A tryptophan flanked by glycines stands out in the site studied here on Cse2/CasB, a subunit of the type I-E CRISPR Cascade complex. It lies on a helix, and a second helix and a short loop complete the surface facing the binder, an antibody Fv. All structures and binding outcomes described here came from computation, not from measurement.

Target sequence: MSGGTYLSFMRDADVRQVLLGWWGDLEINRADRATLRRCRSAGEVALHPAYHRLRRALRGSNSVNSEALAVVAGLLAHVRVDNPGLEFPAQMARPKGEGRGAAVSGLRFRRLLRIEQREDLLGPIIRVVALLGGKANVASLADSVYWWNENTRKRWALAYYENAPEEK

Starting antibody: VH: QVQLVQSGAEVKKPGSSVKVSCKASGYNFTLFIINWVRQAPGQGLEWMGEIDPQDGTTYYNEKFKAKATITADKSTSTAYMELSSLRSEDTAVYYCARRPLFLRRQMDYWGQGTTVTVSS VL: DIQMTQSPSSLSASVGDRVTITCRASQDISKGLNWYQQKPGKAPKLLIYYASILHSGVPSRFSGSGSGTDFTFTISSLQPEDIATYFCQQSNSSPWTFGGGTKVEIK

Here is the predicted structure of the unmutated complex.
Amino acid sequence: MSGGTYLSFMRDADVRQVLLGWWGDLEINRADRATLRRCRSAGEVALHPAYHRLRRALRGSNSVNSEALAVVAGLLAHVRVDNPGLEFPAQMARPKGEGRGAAVSGLRFRRLLRIEQREDLLGPIIRVVALLGGKANVASLADSVYWWNENTRKRWALAYYENAPEEK
Amino acid sequence: QVQLVQSGAEVKKPGSSVKVSCKASGYNFTLFIINWVRQAPGQGLEWMGEIDPQDGTTYYNEKFKAKATITADKSTSTAYMELSSLRSEDTAVYYCARRPLFLRRQMDYWGQGTTVTVSS
Amino acid sequence: DIQMTQSPSSLSASVGDRVTITCRASQDISKGLNWYQQKPGKAPKLLIYYASILHSGVPSRFSGSGSGTDFTFTISSLQPEDIATYFCQQSNSSPWTFGGGTKVEIK
């Protein structure tokens, strides 16, 4: 994406604050979180009031891709703890400790990069978030999924392989 | 650098009205709520109401509902509060303050205040 | 409306002293409490939100604690620039309500 000012969860601090606030409210509004966690598609997410509260908050000052945002909202319901220290792809690469390999194996990571359609990320990323113990960089995950394209996949590869342990 | 800059001091006669402005800069105006808070001389702080600049939705403290009208103009990033039927007890400093839309709702940045003096 | 009772209404302390201010809510507000500093002739400034979280750029000598109805604000080592009135404010239920303030002076 080039030209103009577009929605960016990573570079726009105000937009990031709205996203993090909305996500944090799911801890208080547990029925909303439970409902979003059961959604299996962007279409199902788009039927829920919690998603529309986020969309309304963002659309007033940004051009908003509703389908992309629905996938983001559905995924974020699976994140239990915001972990902002590293970008999401780097988090997948870091060991979980104990001298193990990457938290998300190279094989699983390469399968993620073959996904071209954003909506197809929902299942696989839910599994990745589970592998990370429900901990993820909320803004990084949201931004990557919202702008899921070839450039994002290339940036993910760079971040993953810069942070993954080398195979011995 | 979030900044809220309010209009200048006003001296008004009883029975008149006043409109105080609050111009926002350094952030996206439509993504945050604007509150109005008053402080009478030597007194504490009282919340008067708030507006969501995105769609103009307002909520008022019932105490001030007949006194204050809060509006916003998102094209100029400016919130307004009009006080009607002014009386001497309306003499106060009036602040605008920003808060997040979601979660925790603290008033994180404040305008410098507008002194309104109502005298006969 | 939730009433916020703040004490003391004023205090004097020496530079370097530990200062403690308390705030009591008339009903359970969980951690929905904020602390503001207001210097003479100036607007209030957010110091602490959600009972204990320091706002960006606030010196670490300021802290807050509490939950439910009883809250404490502490300045660990009072500095000359901390002369101000301090207000608590609940953000649990509209209308948002403030404590009466605590004026802090240097002896």

Numbering runs sequentially along each chain, without an antibody scheme. Each candidate was compared with the parent sequence, meaning the best design up to that point.

## Candidate 1: position 27

The heavy-chain swap p.Tyr27Val, in CDR-H1, was predicted to weaken binding greatly. Tyr27 had only grazed target Asp14, yet with valine no reliable complex could be modelled. So slight a contact does not explain the loss. The tyrosine may instead have supported its own loop, a job that a small, branched side chain could do poorly. The starting design remained the parent sequence.

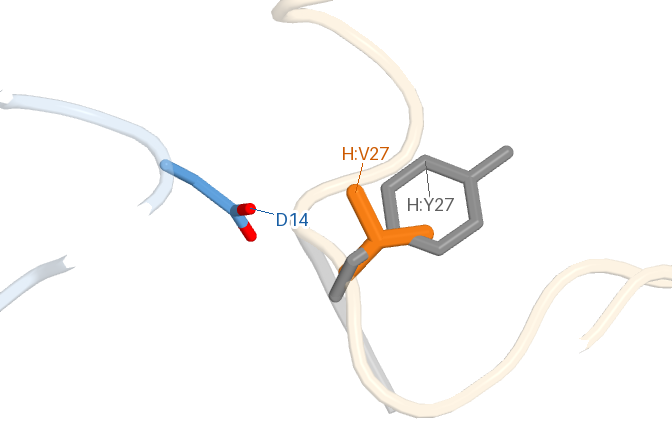
Heavy-chain p.Tyr27Val near target Asp14, with the old side chain gray, the new one orange and the target blue. Dashes in these pictures mark polar contacts in a single prediction; the discussion ignores those that don't recur across predictions.

## Candidate 2: positions 27 and 30

With heavy-chain p.Tyr27Ile and p.Thr30His, predicted binding was far weaker. Thr30 had rested lightly against the target's loop at Gly60 and Ser61, and the new pose was too uncertain to interpret. Isoleucine is branched like valine and may have had the same drawback, although histidine could also have contributed. Neither swap was kept.

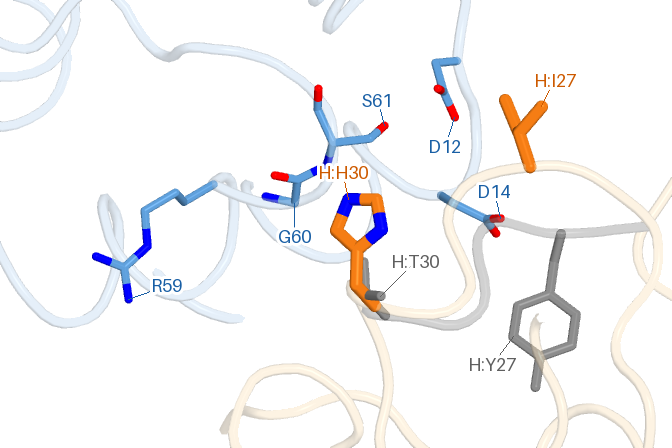
Heavy-chain p.Tyr27Ile and p.Thr30His with target Asp12, Asp14 and Arg59 to Ser61.

## Candidate 3: positions 27 and 32

Heavy-chain p.Tyr27Trp together with p.Phe32Arg ranked lower. Phe32 had packed against target Asp14 and Gln17. Arginine could in principle pair with an aspartate, but no dependable pose emerged to support that idea. Either the larger ring at 27 or the missing ring at 32 might have been responsible, and the parent sequence stood.

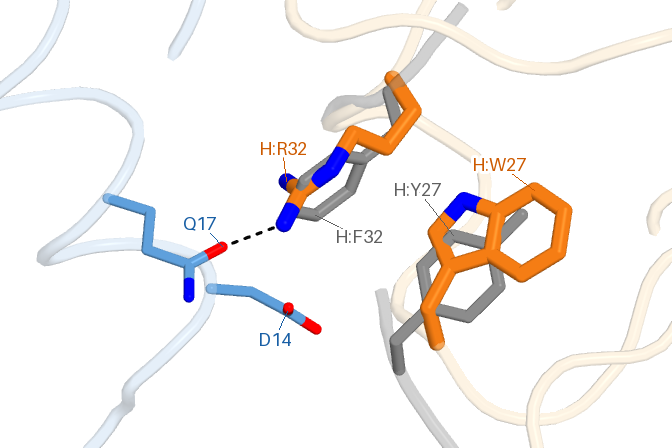
Heavy-chain p.Tyr27Trp and p.Phe32Arg beside target Asp14 and Gln17.

## Candidate 4: position 103

In CDR-H3, heavy-chain p.Leu103Phe was expected to enhance affinity. Leucine had lain over target Gly21, Gly24 and Asp25, with a backbone hydrogen bond to Asp25. Phenylalanine preserved all of this and also reached target Ile28. Glycines leave a helix surface open, so a flat ring plausibly covered it better.

Elsewhere, heavy-chain Gln54 gained a hydrogen bond to the backbone of target Ala57, and heavy-chain Pro100 settled against target Gln17. This candidate became the parent sequence.

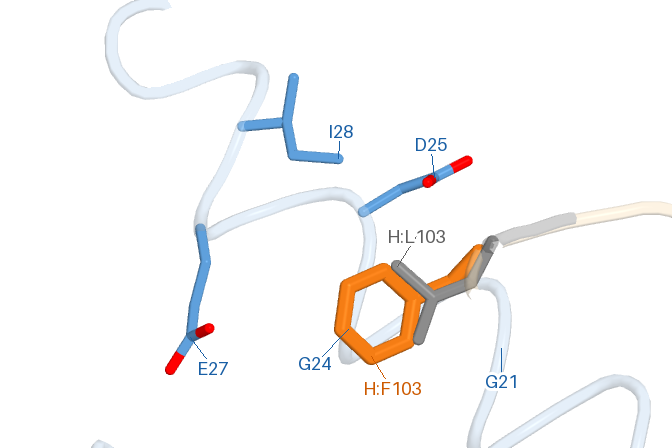
Heavy-chain p.Leu103Phe with target Gly21, Gly24, Asp25 and Ile28.

## Candidate 5: positions 32 and 52

Predicted binding was stronger with heavy-chain p.Phe32Tyr and p.Asp52Lys. Tyrosine retained the ring's packing on target Asp14 and Gln17 and added a hydrogen bond to Asp14, whose carboxylate is a natural partner for a hydroxyl. Position 52, in CDR-H2, made no lasting target contact before or after, while nearby heavy-chain Asp55 lost its salt bridge to target Arg56. The new hydrogen bond offered an appealing explanation, but the swaps were never separated. Both were carried forward.

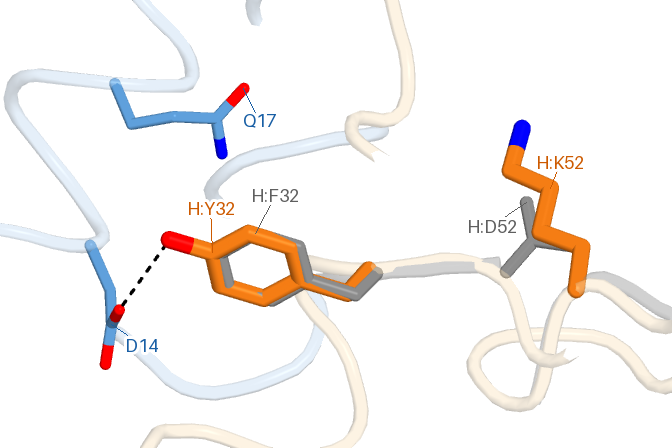
Heavy-chain p.Phe32Tyr and p.Asp52Lys, shown with target Asp14 and Gln17.

## Candidate 6: positions 32 and 103

Combining heavy-chain p.Tyr32Gln with the reversion p.Phe103Leu was expected to reduce affinity sharply. Glutamine only brushed target Asp14, giving up the tyrosine's hydrogen bond and packing, and heavy-chain Pro100 no longer packed on target Gln17.

Leucine kept the same partners as phenylalanine, even target Ile28, so reaching that residue was not unique to the ring. The visible damage centred on position 32, though the reversion probably cost something too. The parent sequence was unchanged.

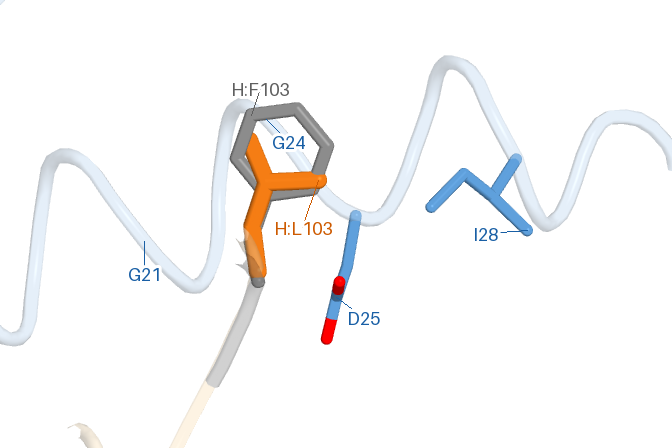
Heavy-chain p.Phe103Leu against target Gly21, Gly24, Asp25 and Ile28.

## Candidate 7: positions 32 and 100

The heavy-chain pair p.Tyr32Thr and p.Pro100Gln was predicted to weaken binding. Threonine has a hydroxyl but is much shorter than tyrosine, and it made no stable contact with the target. Gln100 merely skimmed target Gln17, where proline had packed, and may also have left CDR-H3 more flexible. Both swaps were dropped.

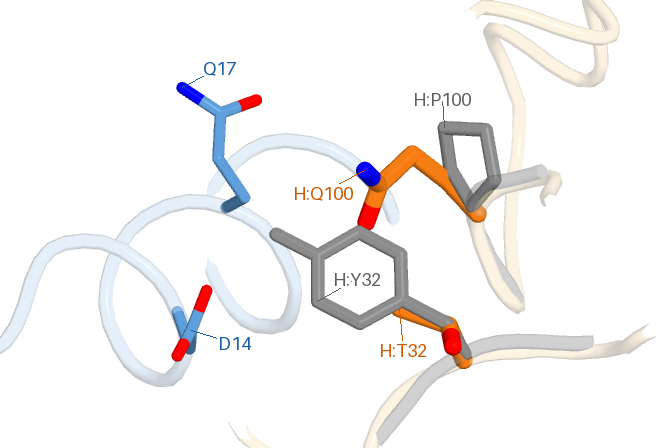
Heavy-chain p.Tyr32Thr and p.Pro100Gln near target Asp14 and Gln17.

## Candidate 8: positions 101 and 105

A candidate carrying heavy-chain p.Leu101Ile and p.Arg105Lys ranked higher. The local contacts did not explain why. Leu101 had by then only lightly touched target Gln17, Val18 and Ala57, and isoleucine grazed Ala57 alone. Lysine gave up the arginine's salt bridge to target Asp25, and heavy-chain Pro100 lost its packing on target Gln17.

The gains appeared in CDR-H1, where heavy-chain Thr30 hydrogen-bonded to the backbone of target Ser61 and the backbone of heavy-chain Leu31 bonded to target Gln17. The CDR-H3 swaps may have let the antibody seat itself differently. Both entered the parent sequence.

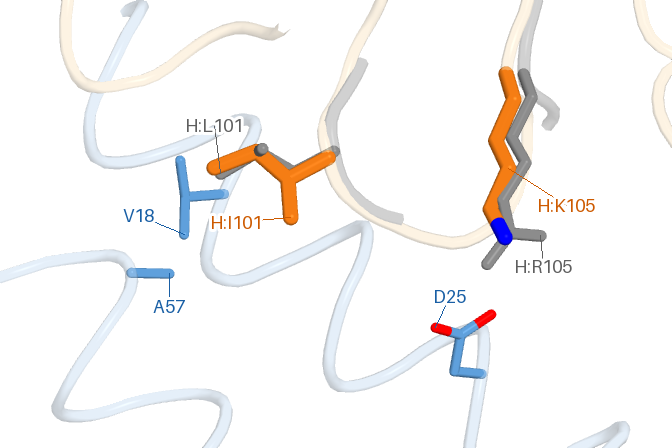
Heavy-chain p.Leu101Ile and p.Arg105Lys with target Val18, Asp25 and Ala57.

## Candidate 9: positions 54 and 102

After heavy-chain p.Gln54Tyr and p.Phe102Tyr, predicted binding was much weaker. Phe102 had nestled between the helices against target Val18, Gly21, Trp22, Arg53 and Ala57. Tyrosine occupied much the same space and hydrogen-bonded to the Arg53 backbone, but burying a hydroxyl in this largely nonpolar pocket may have cost more than the bond returned.

Tyr54 packed on target Arg56 and Ala57, replacing glutamine's hydrogen bond to the Arg56 backbone and its contact with Gly60. Heavy-chain Thr30 also lost its bond to the target Ser61 backbone. Either swap could have caused the decline, and neither was retained.

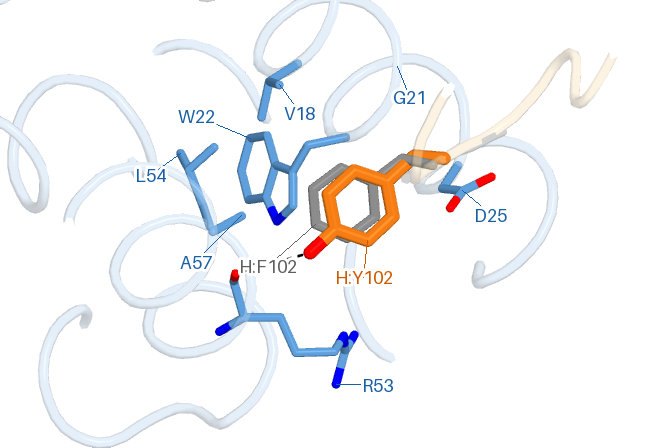
Heavy-chain p.Phe102Tyr among target Val18, Gly21, Trp22, Arg53 and Ala57.

## Candidate 10: positions 57 and 55

Heavy-chain p.Thr57Asp with light-chain p.His55Arg left predicted binding about the same. Thr57 had made no steady contact, whereas aspartate formed a salt bridge with target Arg56. Light-chain position 55, in CDR-L2, did not engage the target in either form. Exposed charge pairs often yield little because water already solvates both partners, which may have applied here. The parent sequence stayed in place.

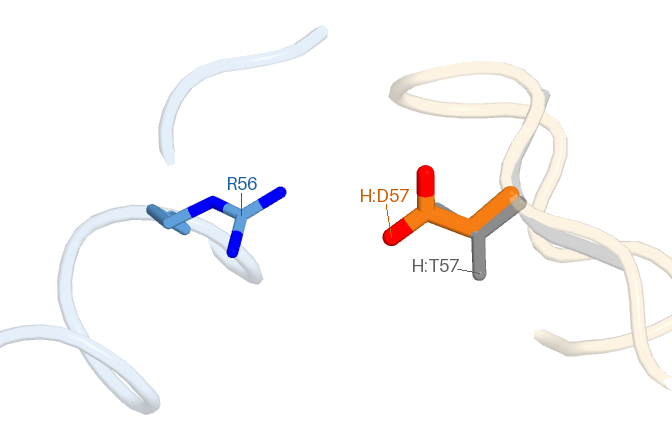
Heavy-chain p.Thr57Asp and target Arg56.

## Candidate 11: positions 57 and 106

Paired with heavy-chain p.Gln106Pro, heavy-chain p.Thr57Asp ranked far lower. Neither position held a steady target contact before or after. Even so, heavy-chain Phe103 slipped off target Gly24, and heavy-chain Thr30 lost its bond to the target Ser61 backbone. Since Asp57 had just been tolerated, proline was the likelier cause, perhaps because its constrained backbone distorted CDR-H3. The pair was discarded.

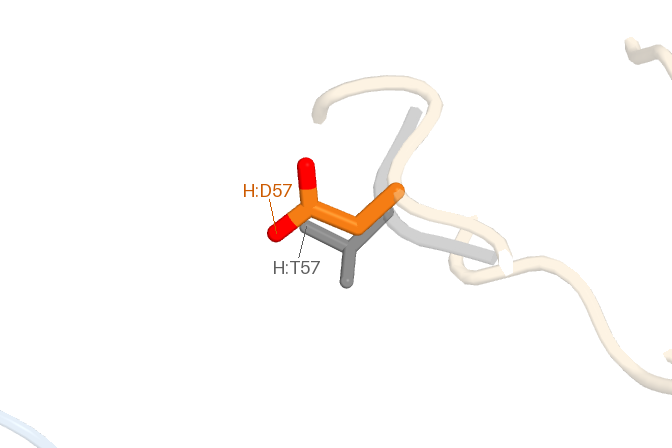
Heavy-chain p.Thr57Asp, with no target residue close enough to be drawn.

## Candidate 12: positions 54 and 57

No clear change in affinity was expected from heavy-chain p.Gln54Ser plus p.Thr57Asp. Serine lost glutamine's hydrogen bond to the target Arg56 backbone and only skimmed Arg56, Ala57 and Gly60. Asp57 again found no stable partner. This suggested that the glutamine's bond was dispensable and the earlier Asp57 salt bridge unreliable. The parent sequence was retained.

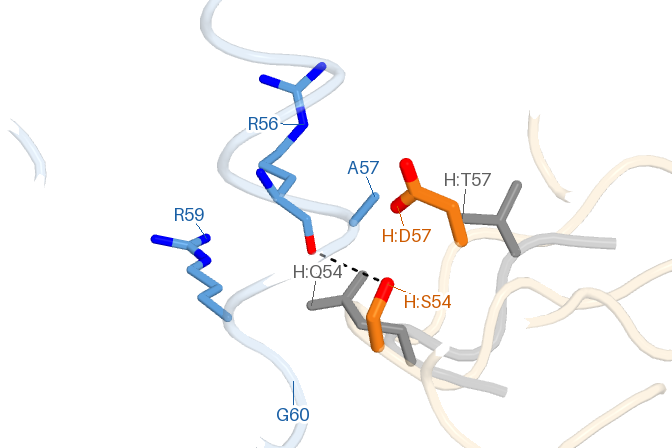
Heavy-chain p.Gln54Ser and p.Thr57Asp with target Arg56, Ala57, Arg59 and Gly60.

## Candidate 13: positions 27 and 54

Heavy-chain p.Tyr27Arg and p.Gln54Asp were together expected to reduce affinity. Arg27 packed on target Thr5 and bonded through its backbone to Ser61, while Asp54 traded glutamine's contacts for a salt bridge with target Arg59.

Around them, CDR-H1 rearranged. Heavy-chain Asn28 gained hydrogen bonds to target Asp12 and Asp14 but lost its backbone bond to Asp14 and its bond to Ser61. Heavy-chain Leu31 picked up packing on target Ser61 and lost its bond to Gln17. The shift fitted a loop-supporting role for Tyr27, without proving one. Neither swap was adopted.

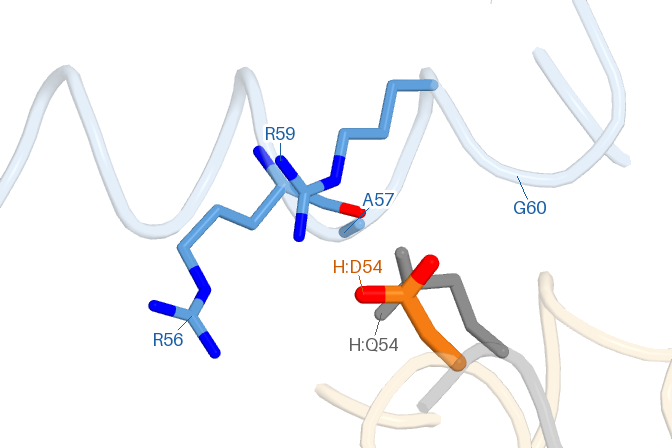
Heavy-chain p.Gln54Asp beside target Arg56, Ala57, Arg59 and Gly60.

## Candidate 14: positions 102 and 103

The heavy-chain swaps p.Phe102Gln and p.Phe103Trp were predicted to weaken binding severely. Both phenylalanines had packed closely on the target helices, and without them no trustworthy pose was obtained. Polar glutamine presumably suited the pocket beside target Trp22 poorly, and tryptophan may have been too bulky at 103, but their effects could not be separated. The parent sequence was kept.

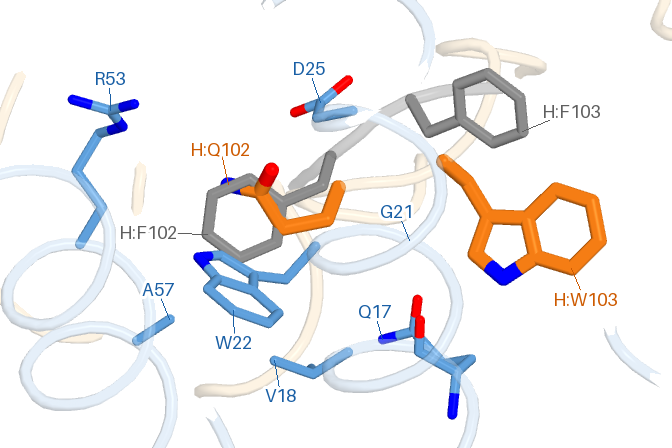
Heavy-chain p.Phe102Gln and p.Phe103Trp laid onto the earlier design's pose, with target Val18, Gly21, Trp22, Asp25, Arg53 and Ala57.

## What the target wanted

Candidate 8 was the best design overall, carrying heavy-chain p.Phe32Tyr, p.Asp52Lys, p.Leu101Ile, p.Leu103Phe and p.Arg105Lys. Its predicted binding was far stronger than the starting antibody's, and its interface was modelled with confidence.

Final antibody: VH: QVQLVQSGAEVKKPGSSVKVSCKASGYNFTLYIINWVRQAPGQGLEWMGEIKPQDGTTYYNEKFKAKATITADKSTSTAYMELSSLRSEDTAVYYCARRPIFFRKQMDYWGQGTTVTVSS VL: DIQMTQSPSSLSASVGDRVTITCRASQDISKGLNWYQQKPGKAPKLLIYYASILHSGVPSRFSGSGSGTDFTFTISSLQPEDIATYFCQQSNSSPWTFGGGTKVEIK

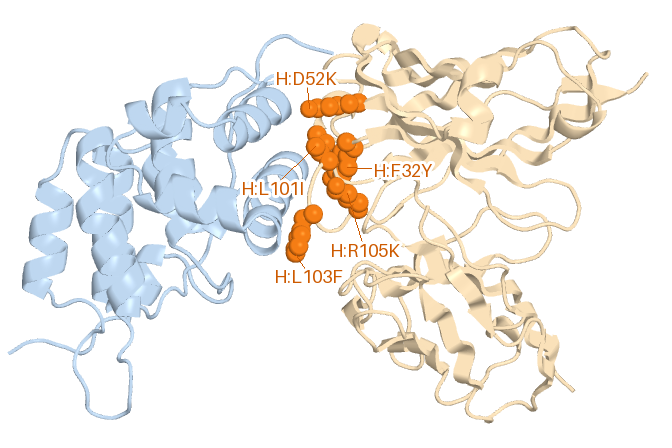
The final complex, with the target pale blue, the antibody pale orange and side chains that differ from the start as orange spheres.

The predictions favored an interface carried by the heavy chain. In CDR-H3, they favored a nonpolar ring at 102 in the pocket beside target Trp22, and phenylalanine at 103 over target Gly21, Gly24, Asp25 and Ile28. In CDR-H1, they favored tyrosine at 32, able both to pack and to hydrogen-bond at target Asp14. Heavy-chain Leu31 covered target Val15 and Val18, while the small polar heavy-chain Asn28 and Thr30 held target Ser61. In CDR-H2, Gln54 and Asp55 engaged target Arg56, the Asp55 salt bridge being present again in the final model, though serine appeared acceptable at 54.

The predictions argued against replacing heavy-chain Tyr27, despite its slight contact. On the evidence of paired swaps, they also disfavored losing the ring at heavy-chain 32, adding polarity at 102 and placing proline at 106. New salt bridges to the target's Arg56 or Arg59 came with no predicted gain, so preserving aromatic packing and the loops that positioned it looked the better priority.